The target was a bacterial nucleotidyltransferase domain-containing protein, possibly represented here by a single domain.

Target sequence: MESENKNLLKLKELVTGFLKDEKVTILVFGSRARKENLPFSDVDIGIMPHNGFSDIKLALLREKIEDSSIPYKVDIVNLAEVSQGFRKEVLKDAVIWKD

Its binding site spanned helices and adjoining loops, and was occupied by a helical minibinder of 94 residues.

Starting binder sequence: PPPVRLSEDQLDKLVEFVSYFDPTISPAQKERIKEKLKRFSPEEKRDAKEVVKAFAAFQELREEGNFREARRVDNRYGELFLRVFRLIMAALKQ

Co-folded model of the target and the binder:
Amino acid sequence: MESENKNLLKLKELVTGFLKDEKVTILVFGSRARKENLPFSDVDIGIMPHNGFSDIKLALLREKIEDSSIPYKVDIVNLAEVSQGFRKEVLKDAVIWKD
Amino acid sequence: PPPVRLSEDQLDKLVEFVSYFDPTISPAQKERIKEKLKRFSPEEKRDAKEVVKAFAAFQELREEGNFREARRVDNRYGELFLRVFRLIMAALKQ
């Protein structure tokens, strides 16, 4: 419980710090946002860019997470690139990390 | 083949490029990046020059609010950006 909370906070700090100079909304969706997750369930992170955000920067963020000690499988989705229907579903239950 | 050189302005712009993709780069690391870039092969320097032009275009389009065209530059040059970024970061760790 406490180590899971520390790991999720570590992930949050890594992602928000990496994107600190971008105009983006960062959110969690899926089972963790709905509080239906198991302790080591995947973490689904959504990025909503408000400017011309580079997709390469997301690829590098994924690599940084893979190289870290964070024990989750982390899926990062650029919400500007998904269907409008998927985006609407994500936003229904999302937990905002940065706005 | 003729020698390829990176101007001081190109070195500065390459540091800006790396800093965009890794915001944790320290001032000391920025100076080391310039030193490493000067020792790149002619082929590596040609790629770096192409990055300077493409990344400058990307940033200028973003500043103008032309996000559609900025995305097209990012899509077109993304593989080159990634390759050169990784080359610089590998050199920095030596």
């Amino acid at each position: 419980m406490e180590s899971e909370n520390k790991n999720l906070l570590k992930l949050k700090e890594l992602v928000t710090g990496f994107l600190k100079d971008e105009k983006v909304t960062i959110l969690v969706f899926g089972s963790r946002a709905r509080k239906e997750n198991l302790p080591f369930s995947d973490v689904d992170i959504g990025i909503m860019p408000h400017n011309g955000f580079s997709d390469i920067k997301l690829a590098l963020l994924r690599e940084k997470i893979e190289d870290s000690s964070i024990p989750y499988k982390v899926d990062i989705v650029n919400l500007a690139e998904v269907s409008q229907g998927f985006r609407k579903e994500v936003l229904k239950d999302a937990v905002i990390w940065k706005d | 083949p003729p020698p390829v050189r990176l101007s001081e302005d190109q070195l500065d712009k390459l540091v800006e490029f790396v800093s965009y993709f890794d915001p944790t780069i320290s001032p000391a690391q920025k100076e080391r990046i310039k030193e490493k870039l000067k020792r790149f092969s002619p082929e590596e320097k040609r790629d770096a020059k192409e990055v300077v032009k493409a990344f400058a275009a990307f940033q200028e389009l973003r500043e103008e609010g032309n996000f559609r065209e900025a995305r097209r530059v990012d899509n077109r040059y993304g593989e080159l950006f990634l390759r050169v970024f990784r080359l610089i970061m590998a050199a920095l760790k030596q």

At this site, the target's hydrophobic Phe18, Ile56 and Leu60 lay among polar and charged residues, including Glu22, Ser54, Asp55, Lys57 and Glu63. The starting binder met them with helix 1, the following loop, and helices 3 and 4. All structures and binding outcomes were computed rather than measured. Each mutant was made from, and compared with, the best design at that point, termed the working design.

## Mutant 1

The loop change p.Thr24Tyr gave a better predicted binder and was carried forward. Threonine had made no lasting contact, whereas tyrosine lay against target Gly17 and Phe18 and hydrogen-bonded to the backbone of Leu14 and Phe18. Binder Asp22 also gained a salt bridge to target Lys64. The larger side chain probably anchored the loop.

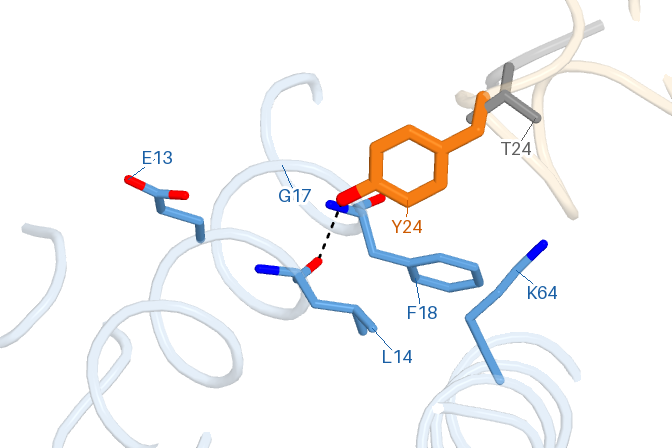
Change p.Thr24Tyr, with the old side chain gray, the new one orange, and target residues including Leu14, Gly17 and Phe18 blue. Here and below, any dashes link polar atoms that lie close in one sampled model; the text follows the consensus of the predictions, so the two can differ.

## Mutant 2

With p.Phe58Met in helix 3, the design was a poorer predicted binder. Phenylalanine had rested on target Ser54, but methionine found no stable partner. Binder Tyr20 also lost contacts with target Glu22 and Ser54, suggesting that the rigid ring had supported this region.

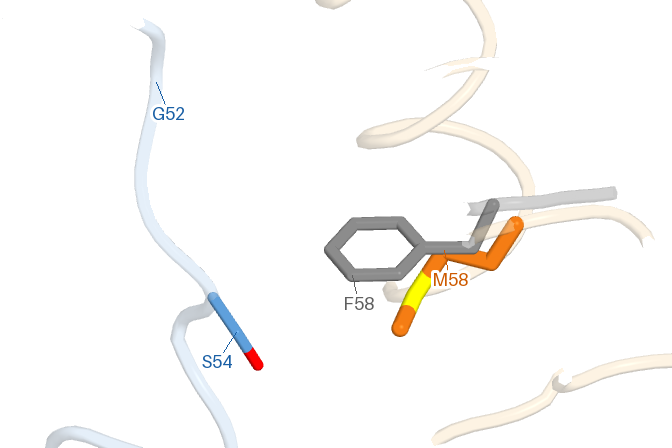
Change p.Phe58Met beside target Gly52 and Ser54.

## Mutant 3

Introducing p.Asp74Glu in helix 4 left predicted binding about the same, and the mutant was not kept. Glutamate preserved hydrogen bonds to target Ser54 and the Asp55 backbone, avoided Asp55's negative charge, and reached Ile56, as did binder Phe81. Contacts lost by binder Tyr20 and Phe58 may have offset these gains.

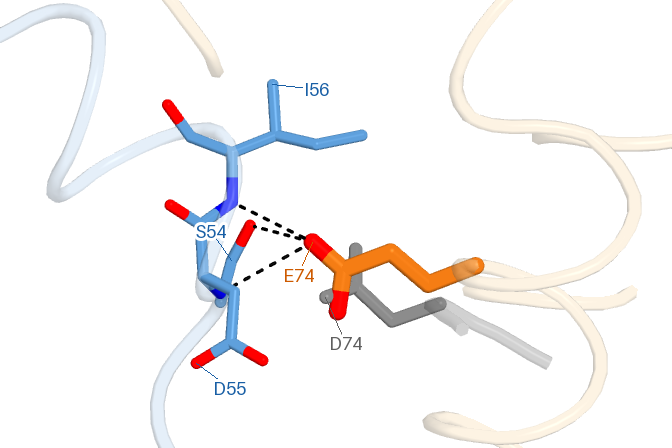
Change p.Asp74Glu with target Ser54, Asp55 and Ile56.

## Mutant 4

The helix 1 change p.Tyr20Lys produced a far poorer predicted binder. Tyrosine had combined packing and hydrogen bonds at target Glu22, Ser54 and Lys57. The mutant could not be placed reliably, so its contacts were unknown, although a flexible cation plausibly made a poor substitute for a ring beside target Lys57.

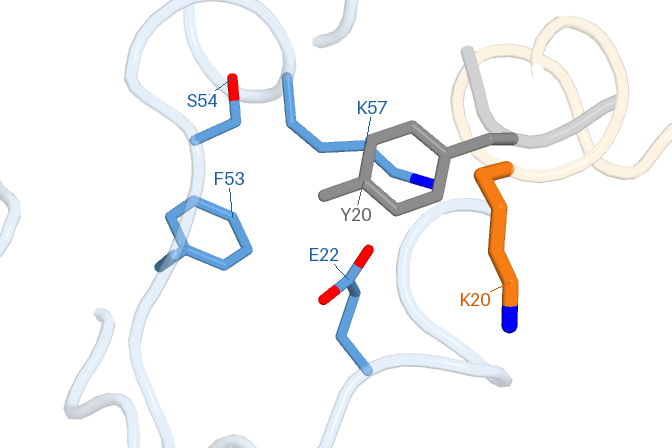
Change p.Tyr20Lys with target Glu22, Phe53, Ser54 and Lys57.

## Mutant 5

A poorer predicted binder resulted from p.Phe21Tyr in helix 1. The ring still touched target Ile56, Lys57 and Leu60 but left Ser54, with which binder Tyr20 and Phe58 also lost contacts. The added hydroxyl may have been hard to accommodate here.

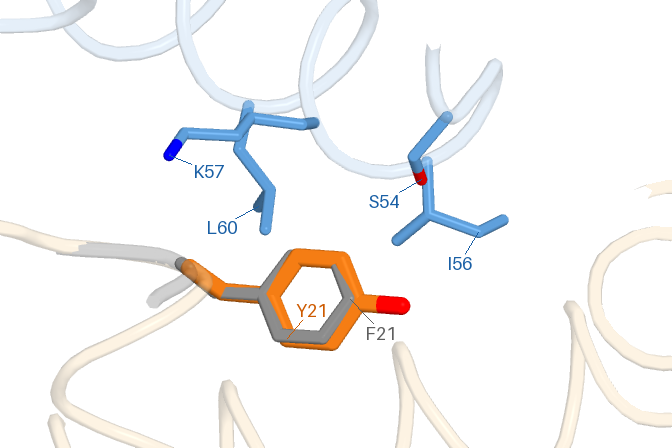
Change p.Phe21Tyr among target Ser54, Ile56, Lys57 and Leu60.

## Mutant 6

Together, p.Asp74Glu and p.Arg86His in helix 4 made a better predicted binder, which became the working design. Glu74 again added packing and a backbone hydrogen bond at target Ile56, while His86 replaced a salt bridge to target Glu63 with a hydrogen bond. Binder Phe81 gained contact with Ile56, although binder Tyr20 lost several interactions. Since glutamate alone had been neutral, the benefit could have come from histidine or from the combination.

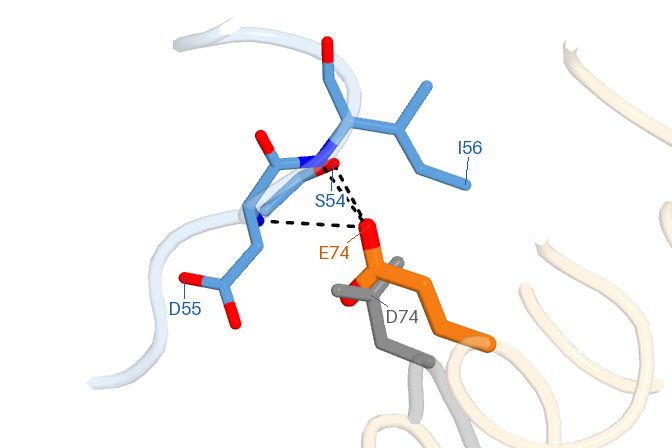
Change p.Asp74Glu beside target Ser54, Asp55 and Ile56.

## Mutant 7

In helix 3, p.Ala48Leu yielded a comparable predicted binder and was not retained. Neither residue consistently touched the target, so the extra hydrophobic bulk presumably added nothing to the interface.

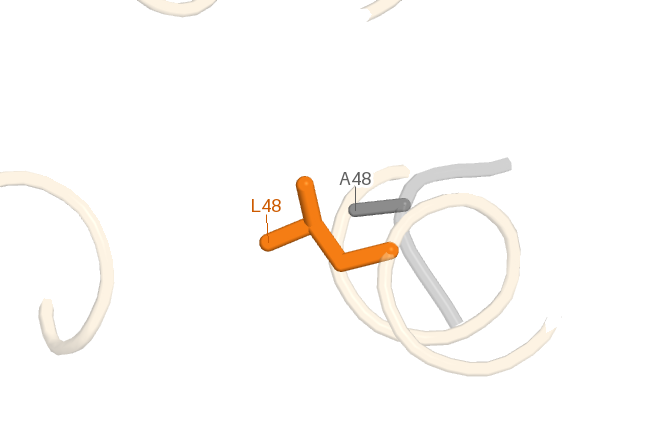
Change p.Ala48Leu, with no target residue near enough to draw.

## Mutant 8

The loop change p.Tyr24Leu made the design a better predicted binder and was adopted. Leucine gave up tyrosine's hydrogen bonds but stayed against target Gly17 and Phe18, and the backbone of binder Pro23 gained a hydrogen bond to target Lys20. A more compact hydrophobic group may have let the loop settle more favorably.

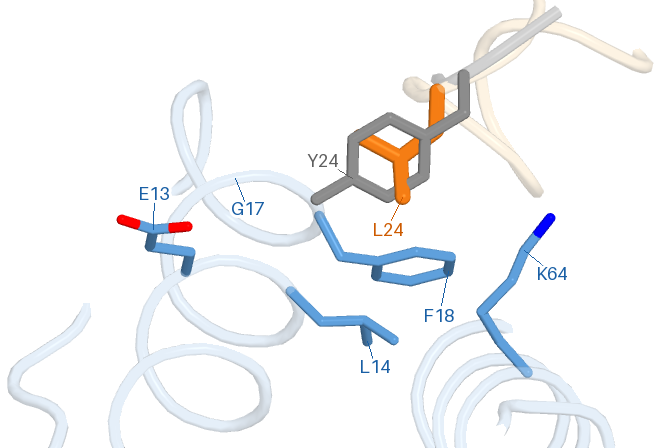
Change p.Tyr24Leu near target Leu14, Gly17 and Phe18.

## Mutant 9

Pairing p.Gly78Tyr with p.Leu87Ala in helix 4 left predicted binding essentially unchanged, and neither was kept. Glycine had only grazed target Ile56, whereas tyrosine leaned on Asp55 and Ile56. Binder Leu24, however, lost contact with target Gly17. Position 87 had no regular target partner before or after.

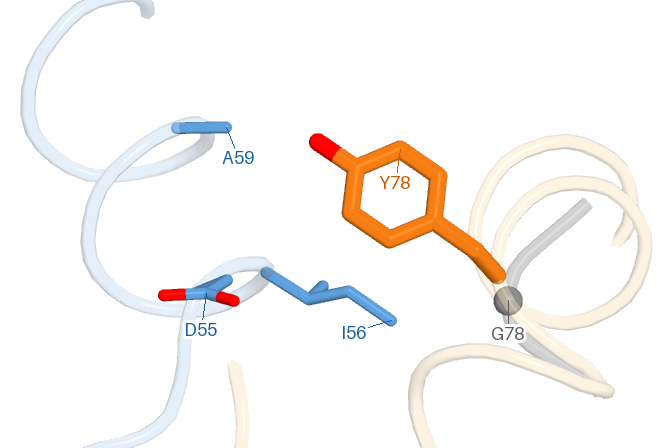
Change p.Gly78Tyr with target Asp55, Ile56 and Ala59.

## Mutant 10

Alone, p.Gly78Tyr gave an equivalent predicted binder, so the working design stood. The same packing was gained and lost, and binder Glu74 now approached the like charge of target Asp55. Thus p.Leu87Ala had apparently not concealed a benefit from tyrosine.

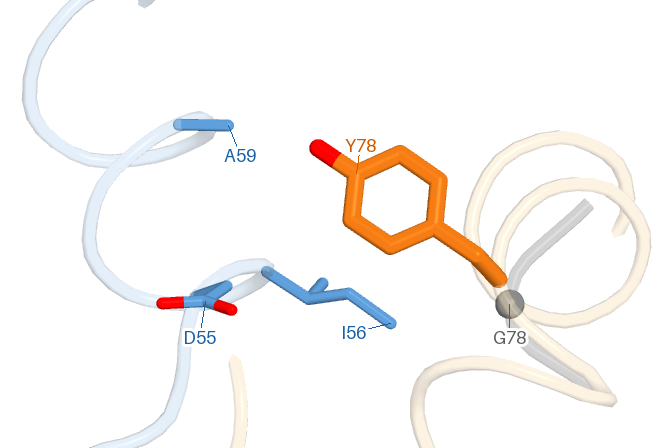
Change p.Gly78Tyr beside target Asp55, Ile56 and Ala59.

## Mutant 11

The mutant carrying p.Phe81Tyr in helix 4 was a far poorer predicted binder. Both rings contacted target Ile56, but binder Arg62 and Phe67 lost their hold on target Gly52, as did Leu24 on target Gly17. Burying a hydroxyl may have been costly, though the local contacts did not explain so large an effect.

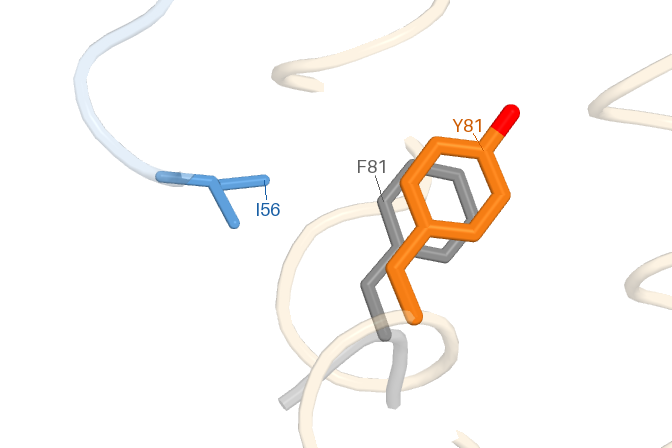
Change p.Phe81Tyr next to target Ile56.

## Mutant 12

Predicted binding was much the same after the loop change p.Ile25Leu, which was not carried forward. Neither isomer engaged the target persistently. A salt bridge appeared between binder Arg62 and target Glu22, without evident benefit.

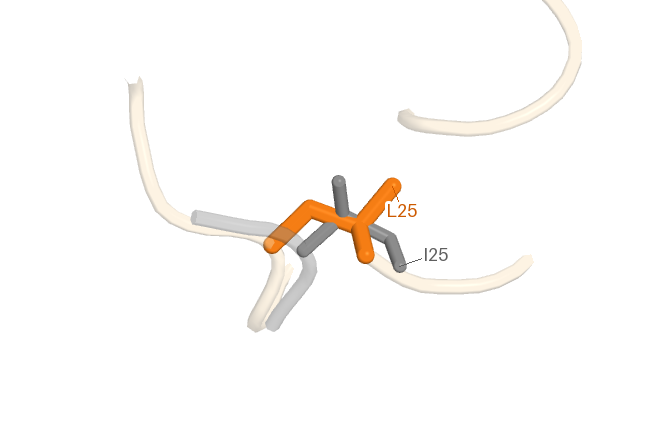
Change p.Ile25Leu, with no target residue within drawing range.

## Mutant 13

In helix 1, p.Phe21Leu led to a poorer predicted binder. Phenylalanine had spanned target Ile56, Lys57 and Leu60, whereas leucine reached only Leu60, and contacts with target Gly52 also disappeared. Leucine was probably too small to cover this patch.

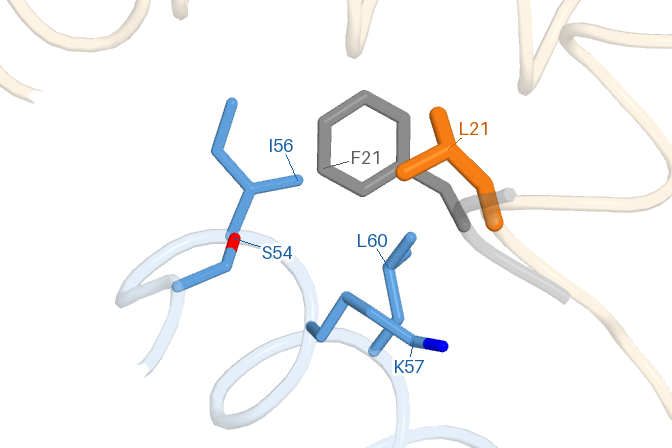
Change p.Phe21Leu among target Ser54, Ile56, Lys57 and Leu60.

## Mutant 14

Combining p.Asp22Asn in the loop with p.Gly78Asp in helix 4 gave a poorer predicted binder. Neutral asparagine lost the salt bridge to target Lys64 and merely brushed that residue and Phe18. Asp78 put a charge against the target's hydrophobic Ile56. Either could have been unfavorable, and this mutant did not separate them.

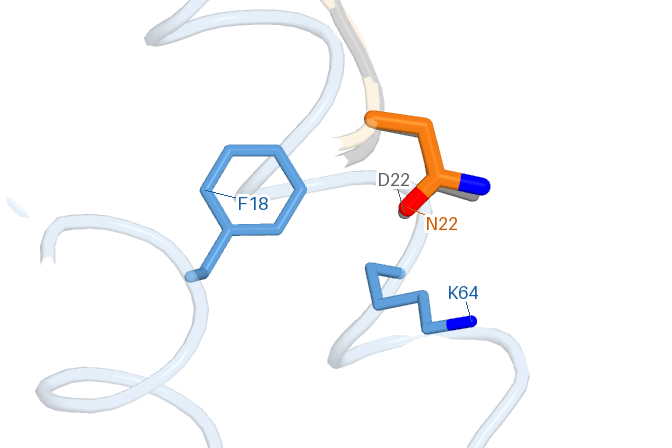
Change p.Asp22Asn near target Phe18 and Lys64.

## Mutant 15

With p.Tyr20Leu in helix 1, the design became a far poorer predicted binder. Tyrosine had lain against target Lys57 and hydrogen-bonded to it through the binder backbone. No trustworthy arrangement emerged for the mutant, but the outcome suggested that hydrophobicity alone was insufficient here.

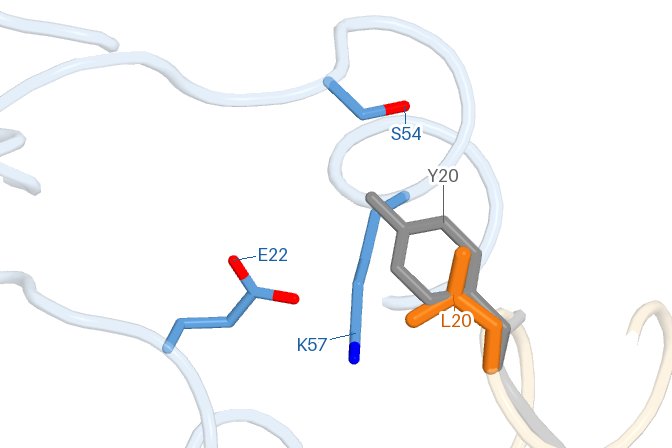
Change p.Tyr20Leu with target Glu22, Ser54 and Lys57.

## Mutant 16

The helix 4 reversion p.Glu74Asp produced a far poorer predicted binder. Shorter by one methylene, aspartate lost the packing and backbone hydrogen bond at target Ile56 and sat near the negative Asp55. Binder Phe81 and Leu24 also lost packing, although Tyr20 regained contact with target Glu22. Glutamate's reach therefore seemed important once binder His86 and Leu24 were present, despite its earlier neutrality.

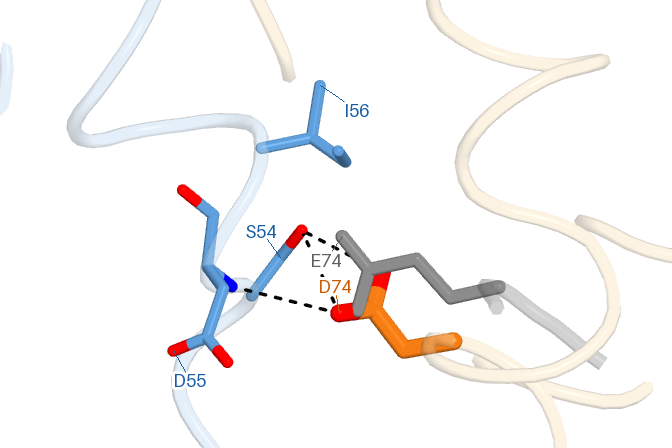
Change p.Glu74Asp beside target Ser54, Asp55 and Ile56.

## Mutant 17

The adjacent changes p.Phe21Leu and p.Asp22Asn, where helix 1 met the loop, yielded a far poorer predicted binder. Leucine touched target Ile56 and Leu60 but no longer Lys57, and the salt bridge to target Lys64 was gone. The decline exceeded that with p.Phe21Leu alone, implying that binder Asp22's charge mattered, at least in this background.

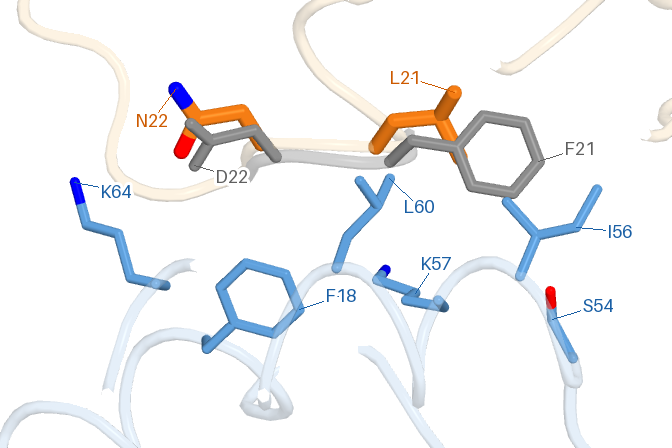
Changes p.Phe21Leu and p.Asp22Asn near target Phe18, Ile56, Lys57, Leu60 and Lys64.

## Mutant 18

The loop change p.Leu24Ser resulted in a far poorer predicted binder. Small, polar serine did not maintain leucine's contacts with target Gly17 and Phe18, and binder Pro23 lost its hydrogen bond to target Lys20. Like threonine, it apparently offered too little nonpolar surface to secure the loop.

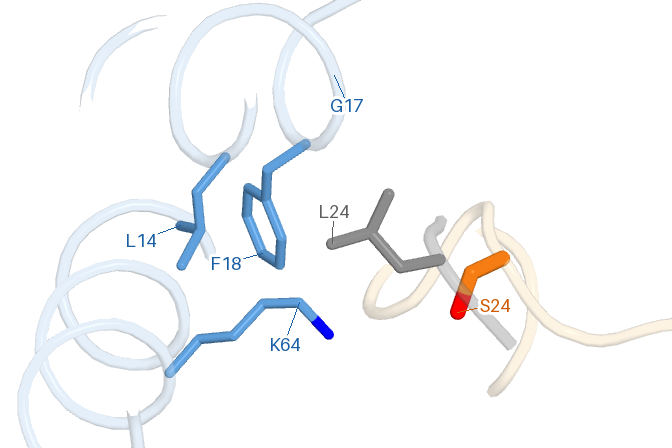
Change p.Leu24Ser near target Leu14, Gly17 and Phe18.

## Mutant 19

Joining p.Tyr20Thr in helix 1 with p.Phe85Ile in helix 4 gave a far poorer predicted binder. Threonine kept the backbone hydrogen bond to target Lys57 but not the packing, while isoleucine still met target Leu60. Binder Phe21 lost contact with both. Earlier results cast suspicion on position 20, but neither change was tested alone.

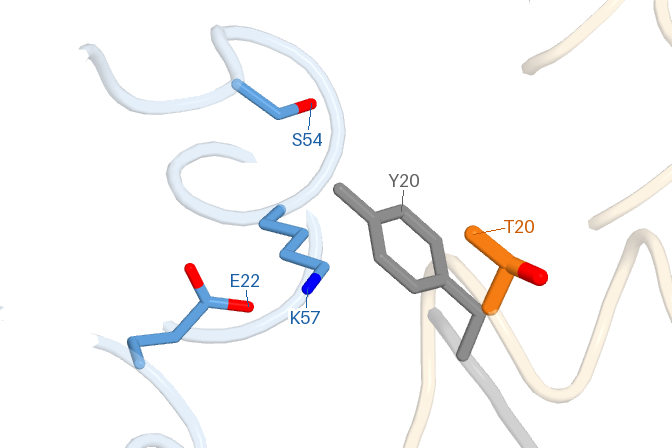
Change p.Tyr20Thr with target Glu22, Ser54 and Lys57.

## The final design and the target's preferences

Mutant 8 was the best design overall. Carrying p.Thr24Leu, p.Asp74Glu and p.Arg86His, it was a far better predicted binder than the starting design, and its interface was modelled with confidence.

Final binder sequence: PPPVRLSEDQLDKLVEFVSYFDPLISPAQKERIKEKLKRFSPEEKRDAKEVVKAFAAFQELREEGNFREARRVENRYGELFLRVFHLIMAALKQ

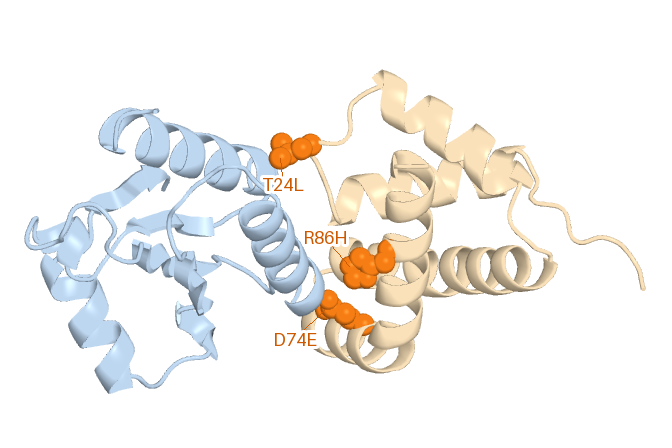
The final complex, with the target pale blue, the binder pale orange, and side chains differing from the start as orange spheres.

The predictions favored a hydrophobic center, with binder Tyr20 against target Lys57, and binder Phe21, Phe81, Leu82 and Phe85 covering target Ile56 and Leu60. In the binder's loop, they favored a compact nonpolar residue at 24 against target Gly17 and Phe18, and probably an acid at 22 opposite target Lys64. At binder position 74 they preferred glutamate, long enough to reach the target's Ile56 backbone, in a design where His86 met target Glu63. Binder Arg62, Phe67 and Arg71 made further contacts but were never varied.

Predicted binding suffered when binder Tyr20 was replaced, when Phe21 or Phe58 lost its ring, when Phe21 or Phe81 gained a hydroxyl, and when Leu24 or Glu74 was shortened. Extra bulk at binder positions 48 and 78 brought no predicted advantage.